# Substitutions in a nanobody designed against a bacterial EndoU domain

The target is an EndoU nuclease domain-containing protein from Lachnospiraceae bacteria.

Target sequence: MQAQDFSPEGAGMSSGDLNWDKVVSKKGETRIDHVNRHSTPNPQRTTHGVFNGNPQDIINQAWKNKGNVVPIDDGMGGKIYNIPYKNAGYESGSINAGAKMDYITIIVVDGTNDVIAAFPSFGDYVK

Starting nanobody (VHH) sequence: QVQLQESGGGLVMTGGSLRLSCAVSGRTDDIAYMAWFRQAPGKEREFVSGMDWDDGTTYSADSVKDRFTISRDKTKNTVYLQMNSLKPEDTAVYYCAASEDYYVPGIPYEEIYDYWGQGTQVTVSS

Computed backbone of the complex, before any changes:
Amino acid sequence: MQAQDFSPEGAGMSSGDLNWDKVVSKKGETRIDHVNRHSTPNPQRTTHGVFNGNPQDIINQAWKNKGNVVPIDDGMGGKIYNIPYKNAGYESGSINAGAKMDYITIIVVDGTNDVIAAFPSFGDYVK
Amino acid sequence: QVQLQESGGGLVMTGGSLRLSCAVSGRTDDIAYMAWFRQAPGKEREFVSGMDWDDGTTYSADSVKDRFTISRDKTKNTVYLQMNSLKPEDTAVYYCAASEDYYVPGIPYEEIYDYWGQGTQVTVSS
């Protein structure tokens, strides 16, 4: 057995990539369609973060580098991660338009890495 | 496409009751979840109550779960929010929302909702 490079650091930190491939609707949509809404501004909303780059790439990078961020239990089977990420995006909604956002919020199904939602934020997202 | 139209908002006194309605029209076969959200002035939109459209299981924010009840009438394609024991902090625009996602537990997150109504104002005066 050549695979005795088992390492405690590897087991706890980067062991699970986000799952983007879960089909979530009868039309075959995945969460990629939802996060891509944050590629363009939406001033009709009161808050709407826009990524400074490719959403999936930024979200995956934030996830890999989340370190010891403690997730928030939403009480309904989701976990919320507010992950520092300098210059992640900007606010395009009607309240605080143009403000820089230095966090990525990632919400996953508890017990999995299935993405519910992800967007640039101010780091204080709860729900 | 799905279209949502709220009604039943208005002015009500503290301690009073109000029932909101949300008429759902268009292509409704794919709806998996319906929800009510609200937005007070200067605040972010927040989840109030939601339901699985097919089996009727309900979910409510802790701040309202003893006072507000979501329900539906599938024959009228209408979802309701019964609001009892109203308080001034319940003053907000209330939005009906619908999602085609069936992969729970996304219900409290506005990001999963594909369709939104224009909102109905609820004002609770002291």

The site on the target includes hydrophobic strand residues (I80, I107, V109, I116, A117 and F119) and polar helix residues (R31, H34, R37 and H38). Loops contribute, among others, K22 to K27, R45, D74, M76 and Y125 to K127. The starting nanobody meets this surface mainly through CDR3.

Every effect on binding described here is predicted by computation, as is every structure, and none is measured. Numbering is sequential along each chain and follows no antibody scheme. Each round modifies the best design so far, called the reference, and is compared with it.

## Round 1: D to N at position 101

Substituting D to N at position 101, in CDR3, leaves predicted binding about the same, so the starting design remains the reference. Binder D101 forms a salt bridge with target R31 but also lies near the negative charge of target E29. N101 keeps the packing against target V24 and has neither charge interaction. The lost attraction and the relieved repulsion may roughly cancel.

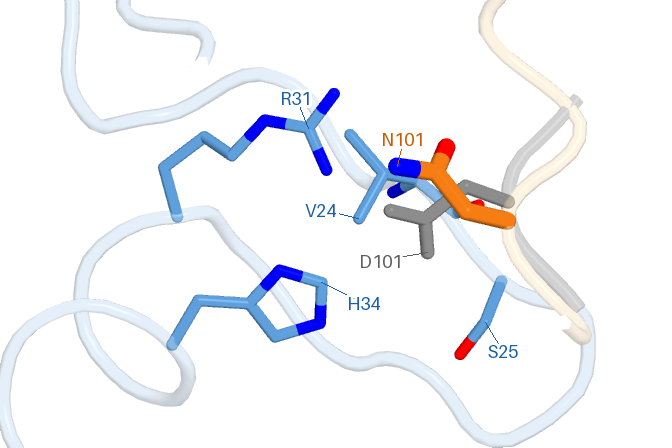
D to N at position 101, with the old side chain in gray, the new one in orange and target V24, S25, R31 and H34 in blue. Each close-up shows one of several predicted models, with close polar atoms joined by dashes; the text goes by what most predictions agree on, which may be fewer bonds.

## Round 2: Positions 101, 106 and 108

This round combines D to R at position 101, G to L at position 106 and P to K at position 108, all in CDR3. The result is a far poorer predicted binder and is discarded.

In the reference, D101 pairs with target R31, G106 grazes target I116, and P108 rests on target M76. The variant cannot be placed reliably, so its contacts are unknown. Arginine could repel target R31, and replacing glycine and proline could reshape the loop, but no single substitution can be blamed.

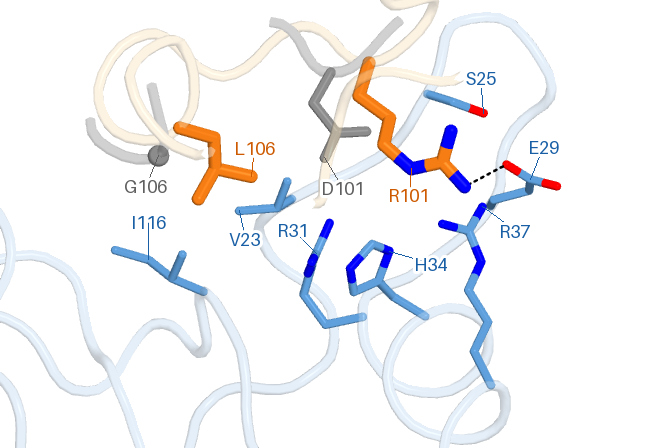
D to R at position 101 and G to L at position 106, with target residues including E29, R31, H34 and I116.

## Round 3: Positions 101, 109 and 114

Together, the CDR3 substitutions D to V at position 101, Y to W at position 109 and D to L at position 114 give a much poorer predicted binder. The reference stands.

No dependable model of the complex emerges. Valine and leucine cannot form the salt bridges that binder D101 and D114 make with target R31 and R37, respectively. Tryptophan may also be too bulky for the pocket where Y109 hydrogen-bonds to target D74 and lies against target I80, I107, I116, Y125 and K127. These possibilities are not separated here.

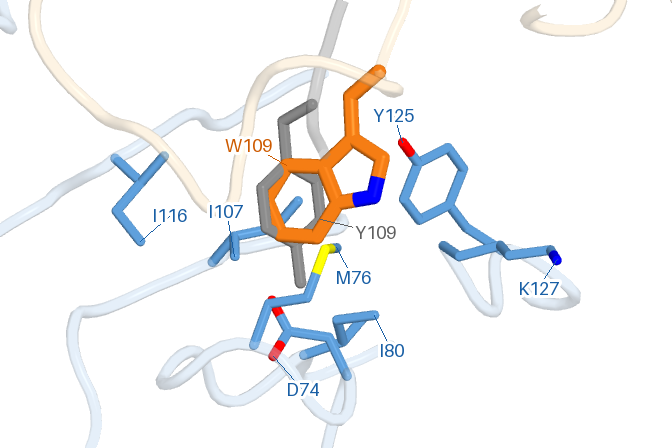
Y to W at position 109, among target D74, I80, I107, I116 and Y125.

## Round 4: Positions 100, 106 and 109

CDR3 receives E to L at position 100, G to D at position 106 and Y to F at position 109. Predicted binding is far poorer, and none is kept.

Leucine cannot replace the salt bridge from binder E100 to target K27, aspartate would bring a charge near hydrophobic target I116, and phenylalanine lacks the hydroxyl for bonding to target D74. Any of these may contribute, but the variant's position on the target is too uncertain to tell.

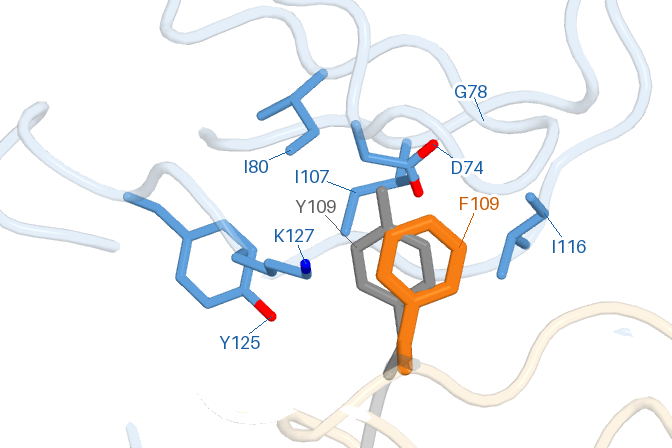
Y to F at position 109, with target D74, I80, I107, I116 and K127.

## Round 5: Positions 109, 111 and 113

With Y to F at position 109, E to A at position 111 and Y to S at position 113, all in CDR3, the design is a much poorer predicted binder and is set aside.

In the reference, E111 forms a salt bridge with target R45, hydrogen-bonds to target H38 and lies against target A117 and F119. Alanine could preserve little of this, and F109 again lacks a polar group for target D74. Binder Y113 only brushes target R37, though it might support the loop. Without a trustworthy structure, the cause remains unresolved.

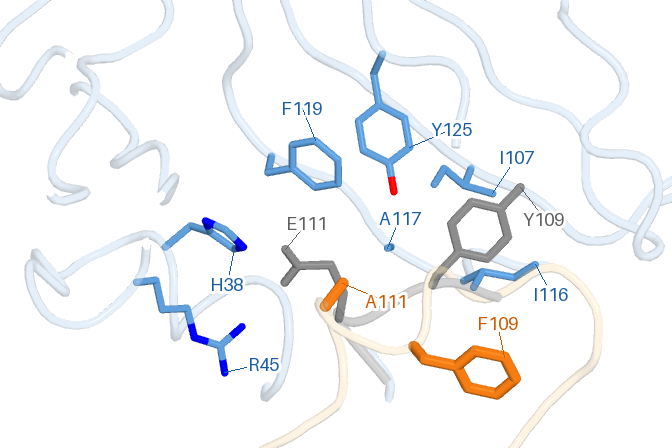
Y to F at position 109 and E to A at position 111, with target H38, R45, I107, F119 and Y125.

## Round 6: Y to D at position 102

Changing Y to D at position 102, in CDR3, yields a comparable predicted binder, and the reference is unchanged. The tyrosine lies along target V24, S25 and K26, whereas aspartate packs only against S25. The backbone-to-backbone hydrogen bond with target V24 survives, and binder D30 gains a salt bridge with target K27. The ring appears dispensable, although that salt bridge may offset some loss.

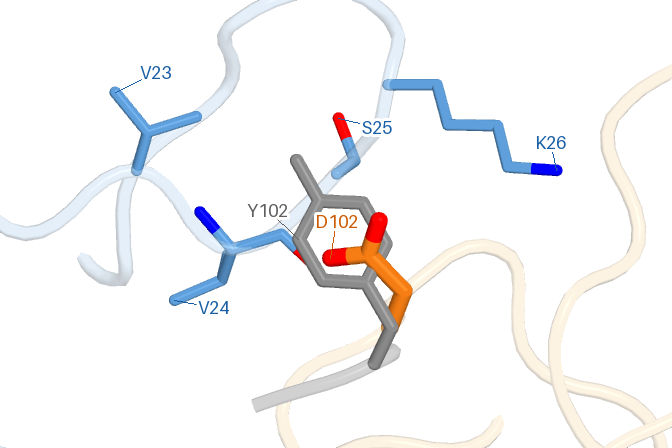
Y to D at position 102, beside target V23, V24, S25 and K26.

## Round 7: Y to H at position 109

The substitution Y to H at position 109 produces a better predicted binder, which becomes the reference. Histidine retains the hydrogen bond to target D74 and the packing against target D74, I80, I107 and K127. It gives up packing with target I116 and Y125 but now hydrogen-bonds to Y125. A compact ring with polar nitrogens plausibly suits a pocket that mixes hydrophobic walls with hydrogen-bonding partners.

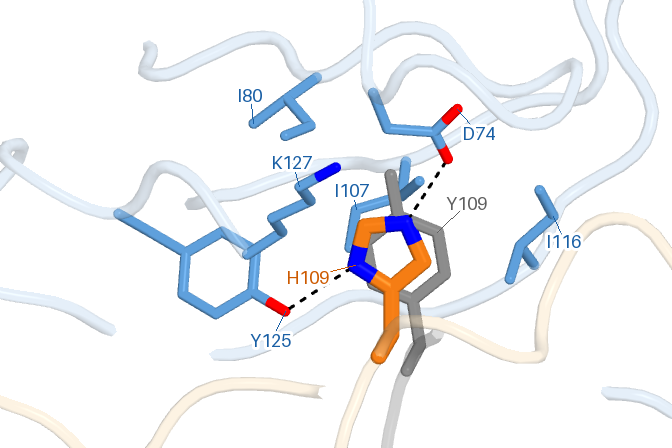
Y to H at position 109, surrounded by target D74, I80, I107, I116, Y125 and K127.

## Round 8: D to Q at position 114

Predicted binding is essentially unchanged by D to Q at position 114, which is not carried forward. The binder's aspartate forms a salt bridge with target R37, while glutamine makes only glancing contact with target H34 and R37. This salt bridge seems to add little on its own.

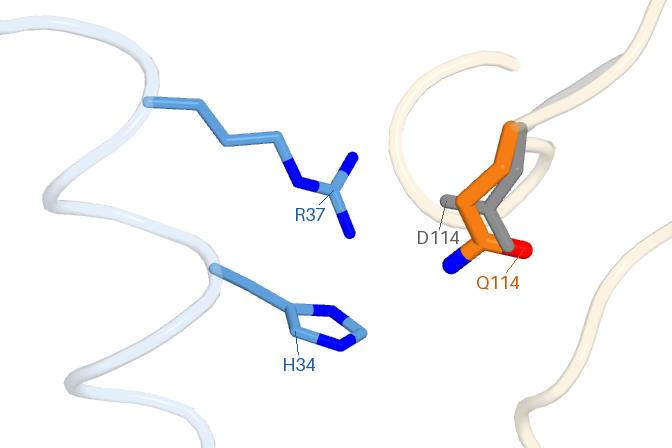
D to Q at binder position 114, near target H34 and R37.

## Round 9: P to V at position 105

In CDR3, P to V at position 105 gives neither a better nor a poorer predicted binder, so proline stays. Both residues sit against target V109, and valine also reaches target G77. The loop apparently does not need proline's rigidity here, but the added contact brings no clear benefit.

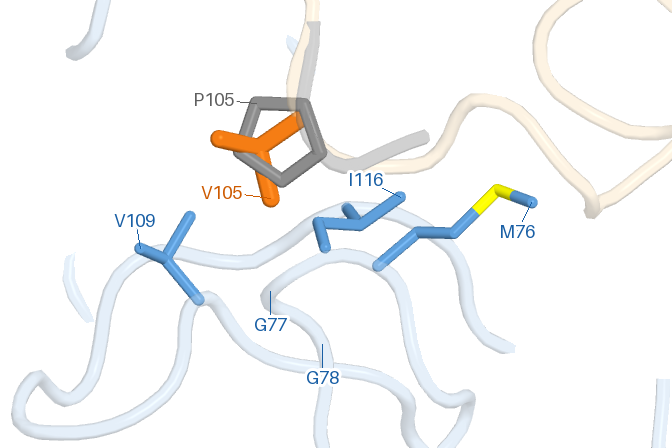
P to V at position 105, with target M76, G77, V109 and I116.

## Round 10: Y to S at position 102

A design with Y to S at position 102 is about level with the reference in predicted binding and is not adopted. Serine loses the packing along target V24, S25 and K26 but holds the main-chain hydrogen bond to V24. As in round 6, the backbone seems to matter more than the ring.

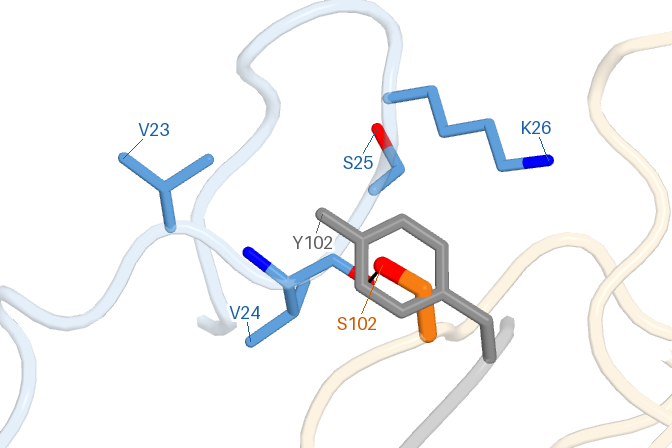
Y to S at position 102, alongside target V23 to K26.

## Round 11: Positions 30, 100 and 102

Here D to E at position 30, in CDR1, accompanies E to D at position 100 and Y to N at position 102. The combination is a better predicted binder and becomes the reference, with H109 retained.

Binder E30 adds a salt bridge to the packing that D30 makes against target K27. At position 100, the salt bridge moves from target K27 to target R37, although the like charge of target E29 remains close. N102 preserves the backbone bond with target V24 and adds a hydrogen bond to the backbone of target S25, while shedding tyrosine's packing against V24 and K26.

Elsewhere, binder E44 meets target V126, P105 meets target I116, and E110 gains a backbone hydrogen bond with target Y125, while D101 loses its packing against target V24. Better-distributed polar contacts may explain the gain, but it belongs to the set as a whole.

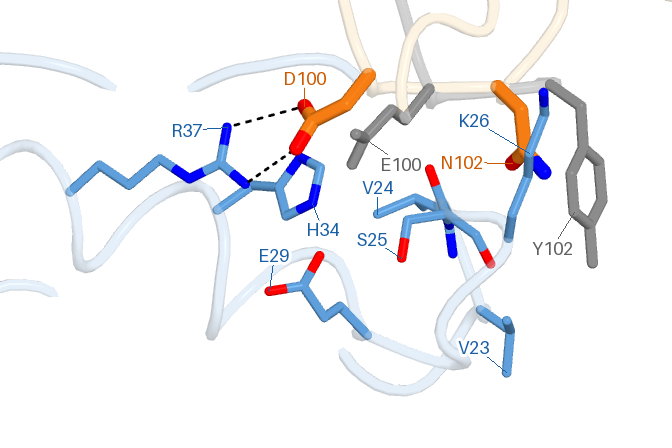
Y to N at position 102 and E to D at position 100, with target V24, S25, K26, E29 and R37.

## Round 12: P to Y at position 105

Introducing P to Y at position 105 makes a better predicted binder, and this design is the new reference. Tyrosine keeps proline's contacts with target V109 and I116 and extends to target G77. Binder Y103 gains packing against target D114 and loses it against target V24. The hydrogen bonds from N102 to target S25 and from E110 to target Y125 disappear.

Valine also reaches G77 in round 9 without benefit, so that contact alone is an unlikely cause. The larger ring may cover this hydrophobic patch more fully, though the two rounds start from different references.

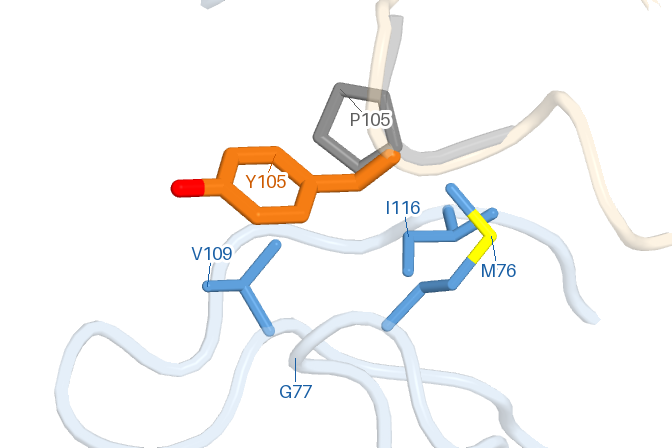
P to Y at position 105, next to target M76, G77, V109 and I116.

## Round 13: Positions 30, 103 and 110

Combining E to S at position 30, Y to V at position 103 and E to V at position 110 results in a poorer predicted binder. The reference is retained.

Binder S30 has a backbone hydrogen bond with target K27 in place of the salt bridge and packing. In CDR3, Y103 lies against target K22, V109, D114 and I116 and hydrogen-bonds to that aspartate, whereas V103 contacts target V23 and S25. Position 110, previously in marginal contact, gains a backbone hydrogen bond with target R45. Other contacts shift too, including a new salt bridge from binder D52 to target K26. The losses at positions 30 and 103 are plausible causes, but neither is tested alone.

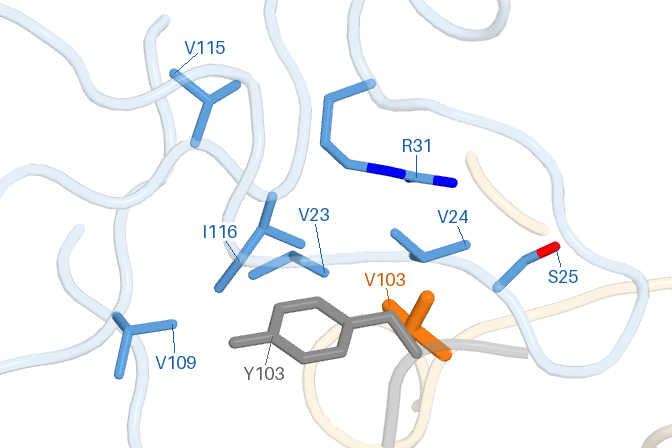
Y to V at position 103, with target V23, V24, S25, V109 and I116.

## Round 14: N to D at position 102

After N to D at position 102, the design is a poorer predicted binder, so asparagine stays. N102 pairs its backbone with target V24 and packs against V24 and S25, whereas D102 only skims S25. Packing is also lost between binder E44 and target V126, and between binder Y103 and target D114.

Aspartate is tolerated in round 6, where the backbone bond persists. The penalty therefore probably reflects losing that bond in this context, perhaps because the surrounding loop now differs.

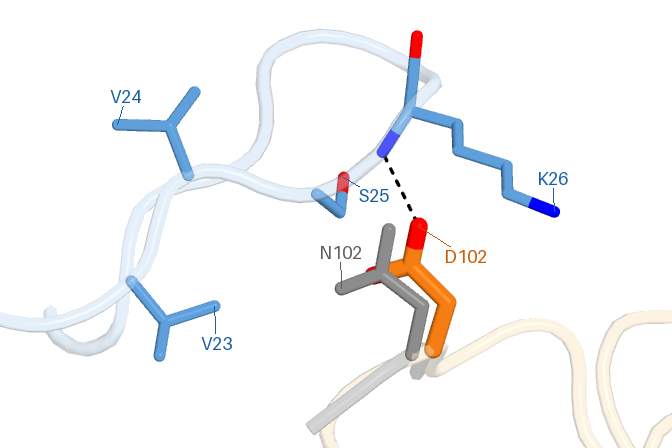
N to D at position 102, with target V23, V24, S25 and K26.

## Round 15: H to F at position 109

On its own, H to F at position 109 creates a far poorer predicted binder and is rejected. Phenylalanine keeps histidine's packing partners and adds target I116, but it cannot hydrogen-bond to target D74 or Y125. Binder E111 also loses a backbone hydrogen bond with target R45.

Both tyrosine and histidine bond to D74, suggesting that filling this pocket is not enough if the carboxylate lacks a partner. The same effect may contribute in rounds 4 and 5.

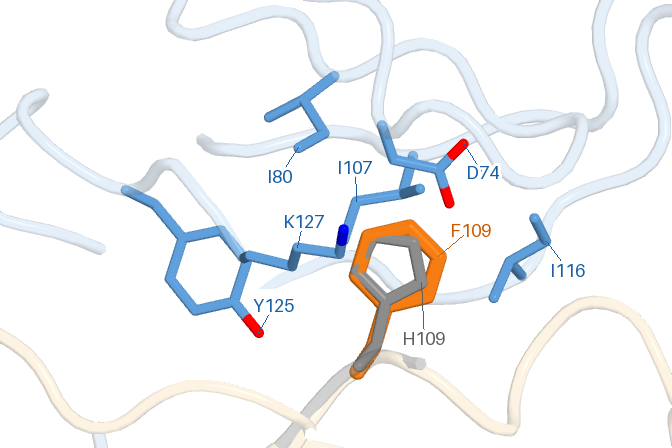
H to F at position 109, among target D74, I80, I107, I116, Y125 and K127.

## The final design and what the target favors

The best design is that of round 12, a far better predicted binder than the start. It carries D to E at position 30, E to D at position 100, Y to N at position 102, P to Y at position 105 and Y to H at position 109.

Final sequence: QVQLQESGGGLVMTGGSLRLSCAVSGRTDEIAYMAWFRQAPGKEREFVSGMDWDDGTTYSADSVKDRFTISRDKTKNTVYLQMNSLKPEDTAVYYCAASDDNYVYGIPHEEIYDYWGQGTQVTVSS

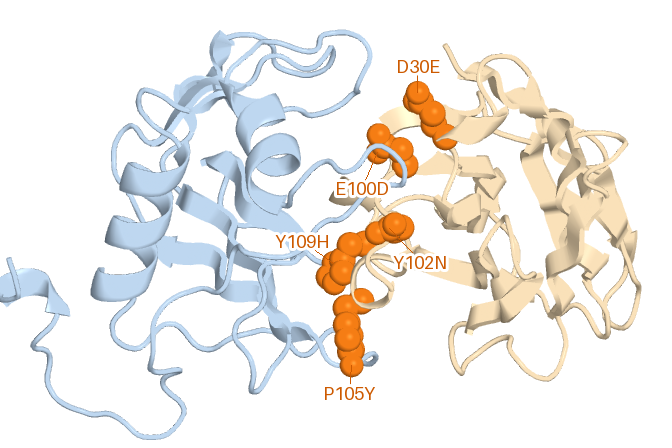
The final complex, with the target in pale blue, the binder in pale orange and side chains that differ from the start as orange spheres.

The predictions favor a CDR3 that covers the hydrophobic strands while satisfying neighboring polar groups. The clearest preferences are histidine at position 109, bonding to target D74 and Y125, and tyrosine at position 105, over target G77, V109 and I116. Position 102 accepts varied side chains as long as its backbone stays paired with target V24.

Evidence from combined substitutions is less direct. It favors acidic residues at positions 30, 100 and 111, facing target K27, R37 and H38, respectively, and tyrosine at position 103, reaching target D114. Binder positions 101 and 114 each tolerate a neutral amide.

The predictions disfavor a purely hydrophobic ring at position 109, aspartate at position 102 in the final loop, and the tested combinations that strip several polar contacts or replace G106 along with other CDR3 residues.